# Editing a minibinder against arsenate reductase

The target is arsenate reductase, or possibly one domain of it. The binding site combines a helix bearing charged and nonpolar side chains with neighbouring loops and a strand.

Target sequence: MPSNIQIFGFHDCPDTRKALRFFAERRIAVHFVDLSERPASKGELKRFADRFGPAAVVDKGGATYKAMGLRVALDSPQRLLERALAEPRLLRTPLVRNGGKVTVGHTPDEWQAWVEADKKPPSAGAKPA

Starting binder, 63 residues: SKNLTEAERIRLLKDFLFDVDMLTKRNRRRMARKGLSEEERIRIERRFIRDMEAIIEEYEAAQ

Here is the predicted structure of the unmutated complex.
């Protein structure tokens, strides 16, 4: 069982709710960071940005990105990440962390792979009846 | 509205009830914190209402 799941998102985000339901249905404890209560920290976003690039954690197709005029601002990827630290509605949600592994957005197949990997010891597997 | 199978209708209701239960528990925990100001209490209730409205709208749109 994954034992260190953290989810960043909003309760009014349908994909965030799908992630919350996914892990709850599987009886997996989640540390939910409600971005309507506080922004994510730079340290909290670092693993997502390192894996996917800083621009990939920003929802460039979203209403907040458009409303802030960022399509014409010519911001660097680093600058975009700084803006998302200040305005969490710029982030692609949910952001999901399982220890060192991270996902951006709705990725239930990857989450399922995490659940399956933790059930099986590496060399012993789950093959014994 | 939509032509949902019974199984789809049951799934939608289960998801809706889960979301409602989660928001309700969050609201109870937030409201139980000691030292809440009137401003904090109003802010917590407004957010609860907005999040609940979003869940209801999604459920109604799927019917």
């Amino acid at each position: 069982m994954p034992s260190n799941i953290q989810i960043f998102g909003f309760h009014d985000c349908p994909d965030t709710r799908k992630a919350l339901r996914f892990f709850a249905e599987r009886r997996i404890a989640v540390h939910f960071v409600d971005l309507s209560e506080r922004p994510a920290s730079k340290g909290e976003l670092k693993r997502f940005a390192d894996r996917f690039g800083p621009a990939a954690v920003v929802d460039k197709g979203g209403a907040t990105y458009k409303a802030m005029g960022l399509r014409v601002a010519l911001d660097s990827p680093q600058r975009l990440l700084e803006r998302a630290l200040a305005e969490p509605r710029l982030l692609r949600t949910p952001l999901v962390r399982n220890g060192g592994k991270v996902t951006v957005g709705h990725t239930p197949d990857e989450w399922q792979a995490w659940v399956e990997a933790d059930k099986k010891p590496p060399s012993a597997g789950a093959k014994p009846a | 509205s939509k032509n949902l199978t019974e199984a789809e209708r049951i799934r939608l209701l289960k998801d809706f009830l889960f979301d409602v239960d989660m928001l309700t528990k969050r609201n109870r925990r937030r409201m139980a914190r000691k030292g809440l100001s009137e401003e904090e209490r109003i802010r917590i209730e407004r957010r609860f209402i907005r999040d609940m409205e979003a869940i209801i709208e999604e459920y109604e749109a799927a019917q």

All structures and outcomes here are computed predictions, with no experimental check.

Two binder helices face the site. The target's helix presents Arg17, Leu20, Arg21, Ala24 and Glu25, its loops His11, Asp12, Ser36 and Glu37, and its strand Asp34. Each step edits the template, meaning the best binder so far, and edits carry forward only when the variant replaces it.

## Step 1: E58I

Problem: Label E58I as gain, loss or neutral for predicted binding.

Solution: A large loss. Glu58, on the binder's second helix, forms a salt bridge with target Arg17, which uncharged isoleucine only grazes. Other contacts also go, including binder Arg26's bridge to target Asp34, although binder Met22 now reaches Arg17.

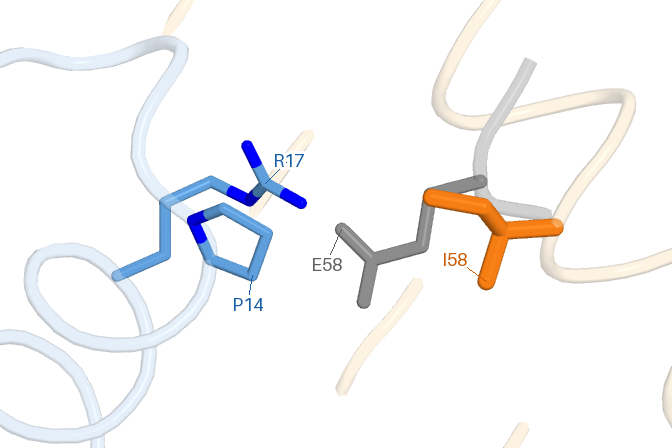
E58I beside target Pro14 and Arg17, with the old side chain gray, the new one orange and target residues blue. Here and below, any dashes link polar atoms that lie close in one sampled model; the text counts only contacts that most of the models share.

## Step 2: M22T

Problem: Does predicted binding survive M22T intact?

Solution: No, it weakens sharply. Met22, on the first helix, rests against target His11 and Leu20. With threonine, the binder cannot be placed reliably. This short, polar side chain probably cannot span both partners.

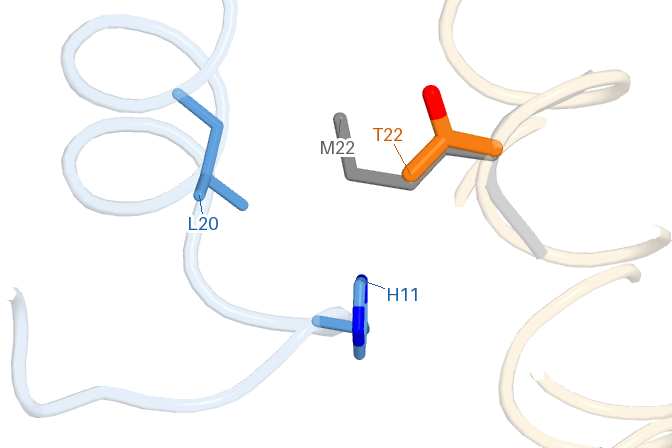
M22T overlaid on the template's pose, with target His11 and Leu20.

## Step 3: R30K/E39A

Problem: What's the predicted binding outcome of R30K/E39A?

Solution: An improvement, and this variant becomes the template. Arg30, on the first helix, bridges to target Asp34 and Glu37, while lysine keeps only the Glu37 bridge. Position 39, on the second helix, has no consistent target contact either way. Binder Arg47 loses a hydrogen bond to target Ser36. These contacts do not explain the gain, and neither edit can be credited alone.

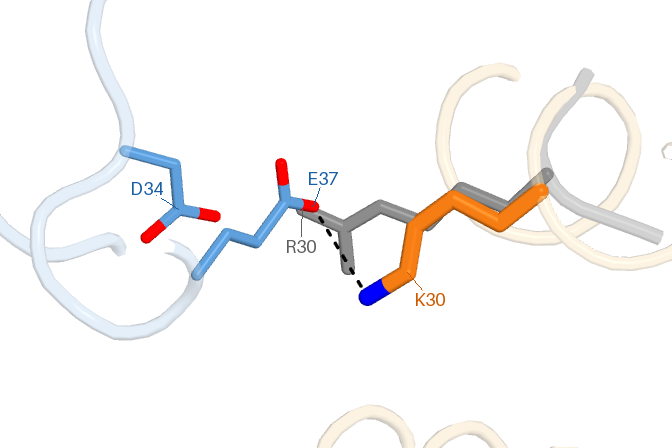
R30K with target Asp34 and Glu37.

## Step 4: K30N

Problem: Rank K30N against the template: which is predicted to bind more strongly?

Solution: The variant appears stronger, so the template now carries Asn30 and Ala39. A hydrogen bond replaces the salt bridge to target Glu37, and binder Arg47 no longer sits near the like-charged target Arg89. A compact polar group seems sufficient here, and reduced repulsion may help.

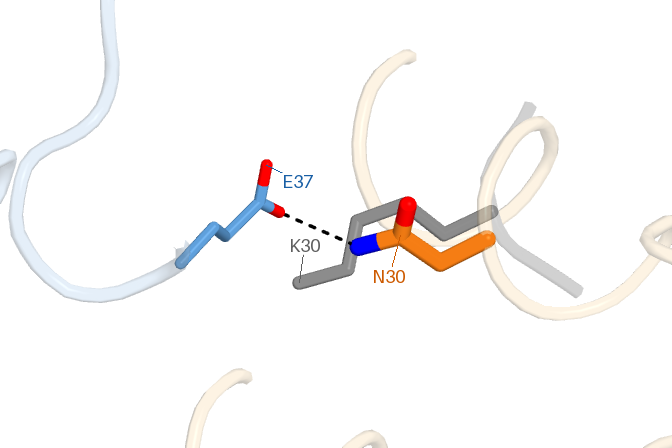
K30N with target Glu37.

## Step 5: I55W

Problem: Is I55W deleterious to predicted binding?

Solution: Yes, severely. Ile55, on the second helix, lies against target Arg17, but the tryptophan variant has no dependable placement. Its bulky ring may crowd that arginine.

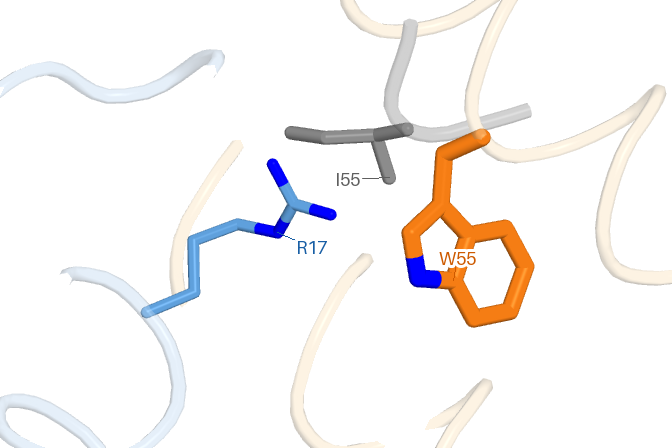
I55W overlaid on the template's pose, with target Arg17.

## Step 6: D15S

Problem: Label D15S as gain, loss or neutral for modelled binding.

Solution: A large loss. Asp15, on the first helix, touches and salt-bridges target Arg21, despite the like charge of target Glu25 nearby. Serine leaves the binder's position uncertain, suggesting that the bridge outweighs the repulsion.

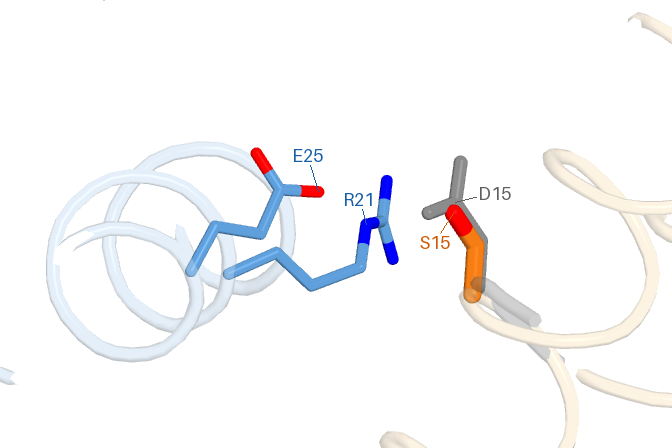
D15S with target Arg21 and Glu25.

## Step 7: D19Q/I55D

Problem: Does predicted binding survive D19Q/I55D intact?

Solution: No, it weakens greatly. Asp19, on the first helix, bridges target Arg17 and Arg21, while binder Ile55 gives Arg17 a nonpolar surface. The edits remove both features, and no trustworthy arrangement emerges. Their separate effects are unresolved.

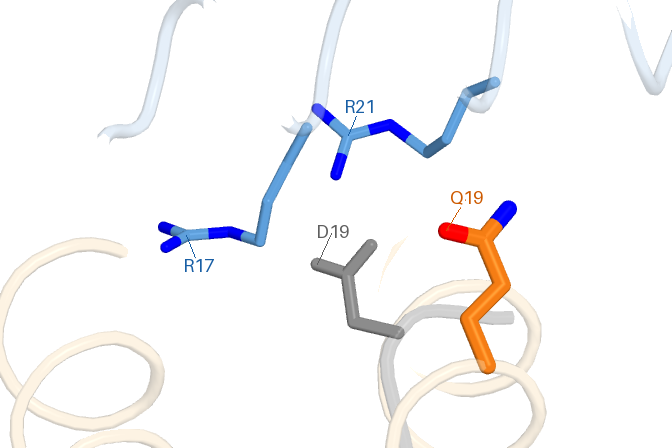
D19Q overlaid on the template's pose, with target Arg17 and Arg21.

## Step 8: N30F

Problem: What's the computed binding outcome of N30F?

Solution: A large reduction. Phenylalanine still touches target Glu37 but cannot supply asparagine's hydrogen bond. A nonpolar ring is probably a poor neighbour for that carboxylate, which favors water or hydrogen-bond donors.

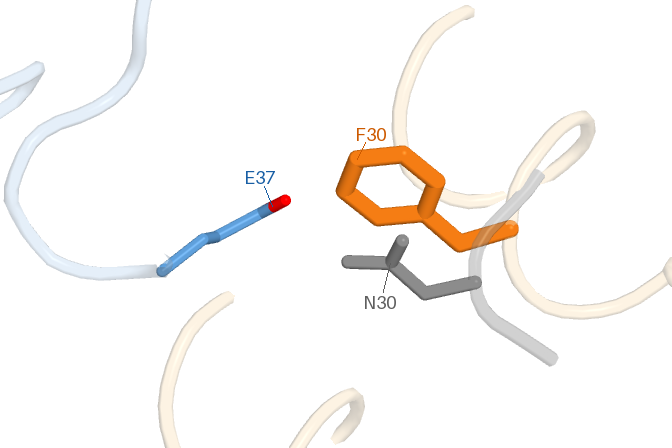
N30F with target Glu37.

## Step 9: D19N

Problem: Rank D19N against the template: which is predicted to bind more strongly?

Solution: The template, by far. Asparagine nearly matches aspartate's shape but lacks the charge that pairs with target Arg17 and Arg21, and the variant finds no convincing placement. This close comparison suggests that the charge itself matters.

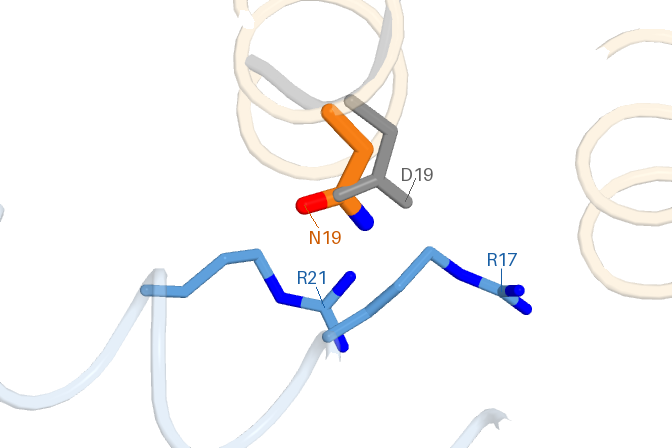
D19N overlaid on the template's pose, with target Arg17 and Arg21.

## Step 10: D19E

Problem: Is D19E deleterious to predicted binding?

Solution: Yes, deleterious. The binder docks differently, with Glu19 meeting target Lys60 and bridging target Arg92 instead of Arg17 and Arg21. Glutamate keeps the charge but adds a methylene group, so the original site appears sensitive to length too.

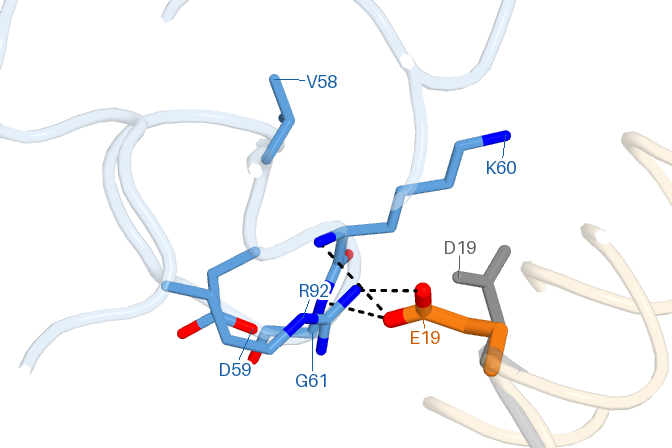
D19E with the template laid onto the variant's pose, beside target Val58, Asp59, Lys60, Gly61 and Arg92.

## Step 11: D15Q

Problem: Label D15Q as gain, loss or neutral for predicted binding.

Solution: A large loss. Glutamine can form hydrogen bonds but cannot replace the salt bridge to target Arg21. As with serine, the complex is poorly defined, again pointing to the missing charge.

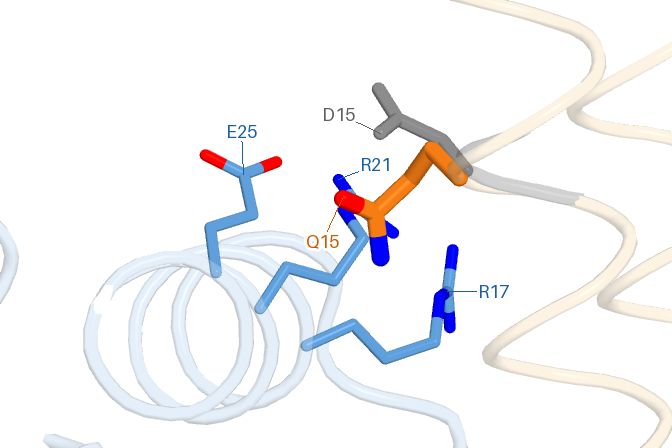
D15Q overlaid on the template's pose, with target Arg17, Arg21 and Glu25.

## Step 12: D15A/R47E

Problem: Does modelled binding survive D15A/R47E intact?

Solution: No, it falls steeply. Ala15 still touches target Arg21, without the salt bridge. Arg47, on the second helix, lies against target Ser36 and hydrogen-bonds to its backbone, whereas glutamate scarcely reaches it. Binder Arg11 also loses its bridge to target Glu25. Either edit, or both, could be responsible.

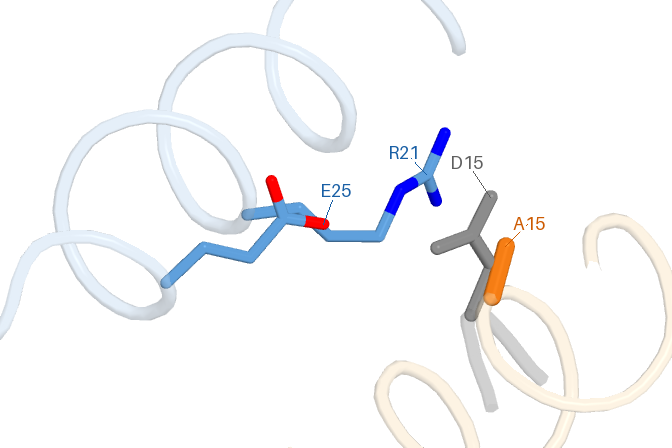
D15A with target Arg21 and Glu25.

## Step 13: E58I

Problem: What's the predicted binding outcome of E58I on the template carrying Asn30 and Ala39?

Solution: A large reduction, as in step 1. Isoleucine removes the acid that pairs with target Arg17, and this time the binder's placement is unreliable. The inherited edits evidently do not compensate.

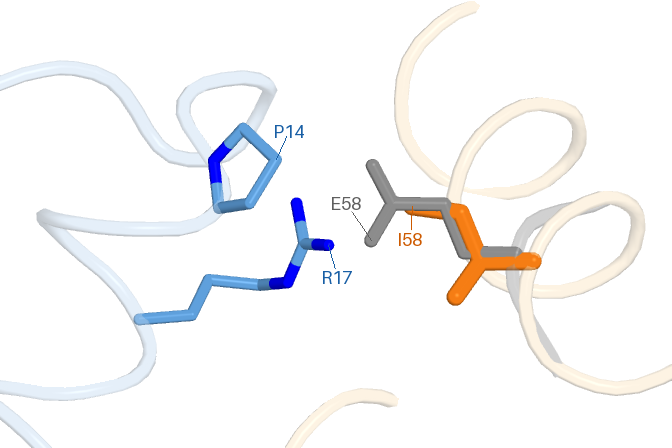
E58I with target Pro14 and Arg17.

## Step 14: D19Q/E58R

Problem: Rank D19Q/E58R against the template: which is expected to bind more strongly?

Solution: The template, by a wide margin. Target Arg17 loses both acidic partners, one replaced by a positive charge, and no clear docking results. Repulsion may compound the lost attraction, though neither edit is isolated.

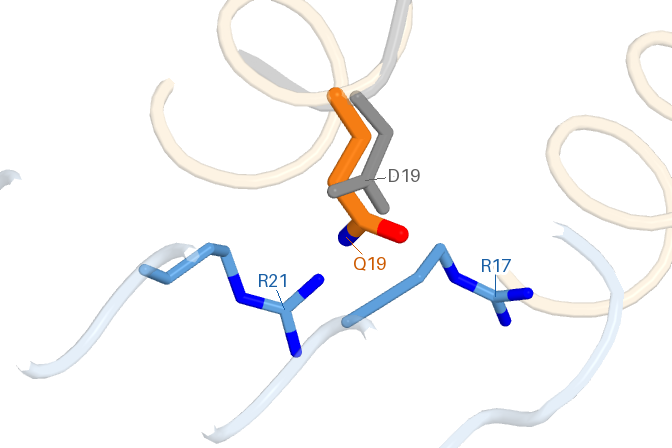
D19Q overlaid on the template's pose, with target Arg17 and Arg21.

## Step 15: L23G

Problem: Is L23G deleterious to predicted binding?

Solution: Yes, severely. Leu23, on the first helix, leans on target His11, while the glycine variant has no assured position. Glycine removes that packing surface and may also loosen the helix.

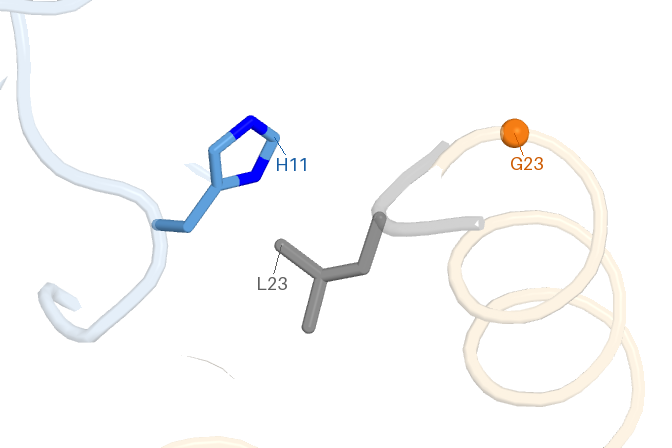
L23G overlaid on the template's pose, with target His11.

## Step 16: F18Y

Problem: Label F18Y as gain, loss or neutral for computed binding.

Solution: A large loss. Phe18, on the first helix, sits against target Leu20, Arg21 and Ala24. Tyrosine keeps those partners, but the binder shifts. The contacts alone do not explain the drop; perhaps the added hydroxyl fits poorly on this largely nonpolar patch.

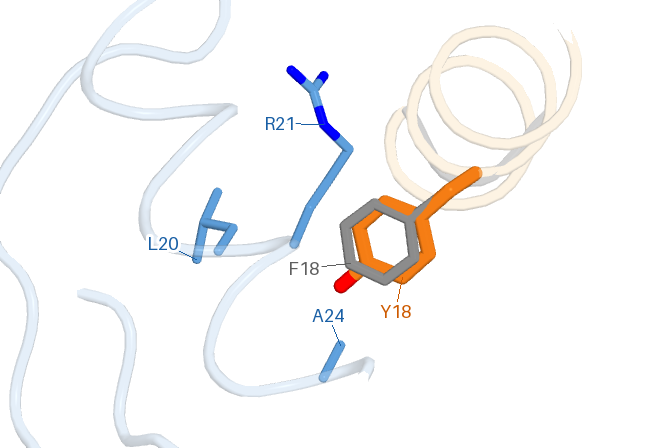
F18Y with target Leu20, Arg21 and Ala24.

## Step 17: I55E

Problem: Does predicted binding survive I55E intact?

Solution: No, it weakens greatly. Although glutamate could in principle pair with target Arg17, the complex becomes uncertain. Together with I55W, this suggests that the position needs a moderately sized nonpolar side chain against the arginine.

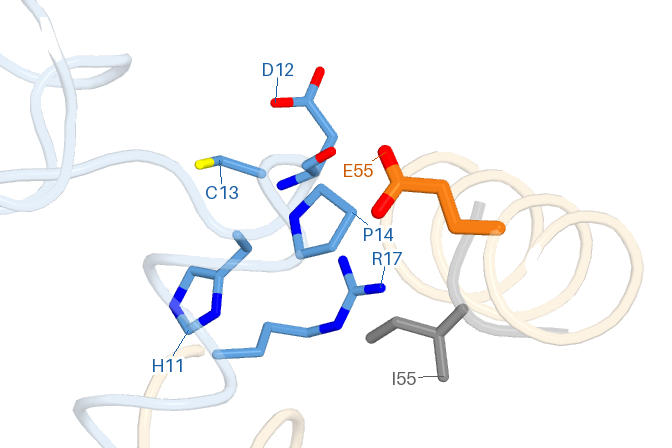
I55E overlaid on the template's pose, with target His11, Asp12, Cys13, Pro14 and Arg17.

## Step 18: R11I/D15Y

Problem: What's the modelled binding outcome of R11I/D15Y?

Solution: A large reduction. On the first helix, Arg11 pairs with target Glu25 and Asp15 with target Arg21. Both binder charges disappear, leaving no reliable docking. Other edits at position 15 fare badly alone, so the cost of R11I is unknown.

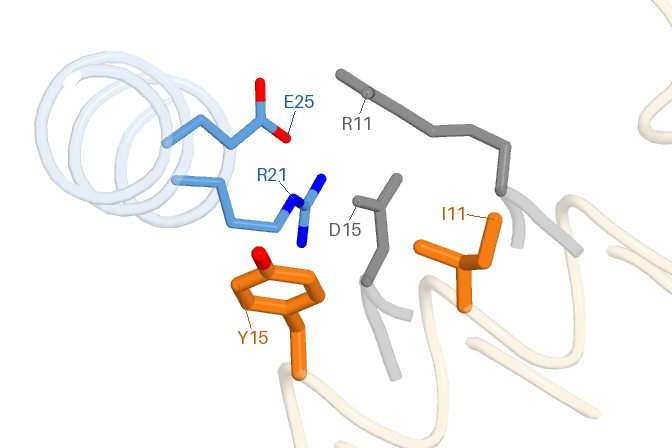
R11I/D15Y overlaid on the template's pose, with target Arg21 and Glu25.

## Step 19: E58D

Problem: Rank E58D against the template: which is predicted to bind more strongly?

Solution: The variant appears stronger and becomes the template. Aspartate preserves the salt bridge to target Arg17 that isoleucine cannot make. The unchanged pairing does not explain the gain, though a shorter side chain may give up less freedom on binding.

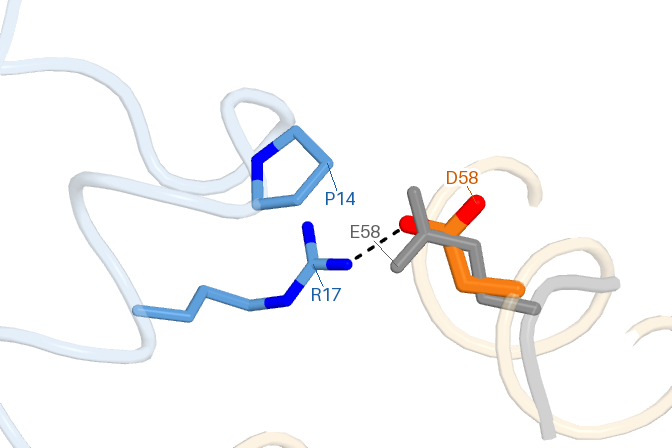
E58D with target Pro14 and Arg17.

## The resulting design

The best design overall is R30N/E39A/E58D. It is predicted to bind far better than the start, with a confidently modelled interface.

Final sequence: SKNLTEAERIRLLKDFLFDVDMLTKRNRRNMARKGLSEAERIRIERRFIRDMEAIIEDYEAAQ

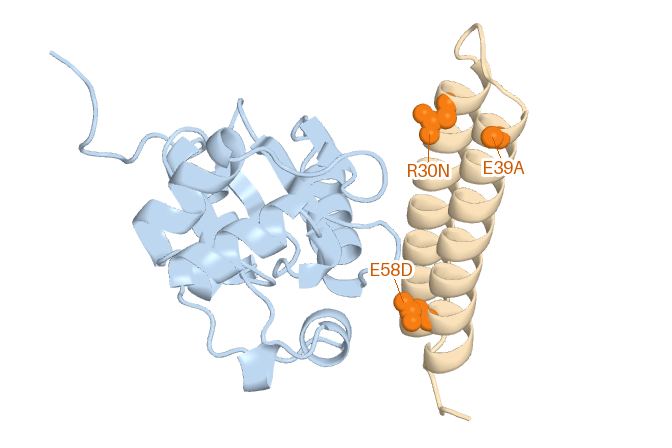
The whole final complex, with the target pale blue, the binder pale orange and side chains differing from the start as orange spheres.

## What this target wants from a binder

The predictions favor short acids around target Arg17 and Arg21: aspartate at binder positions 15, 19 and 58. They also favor fitted nonpolar packing, with binder Phe18 and Met22 at target Leu20, binder Met22 and Leu23 at target His11, and binder Ile55 along Arg17.

Facing target Glu37, asparagine fares best of the residues tried at binder position 30. Binder Arg11, Arg26 and Arg47 supply polar contacts to target Glu25, Asp34 and Ser36 respectively, though none is edited alone.

The predictions argue against neutralizing the three acids, lengthening position 19, or shrinking positions 22 and 23. They likewise disfavor a hydroxyl on the ring at 18, a nonpolar ring at 30, and bulk or negative charge at 55.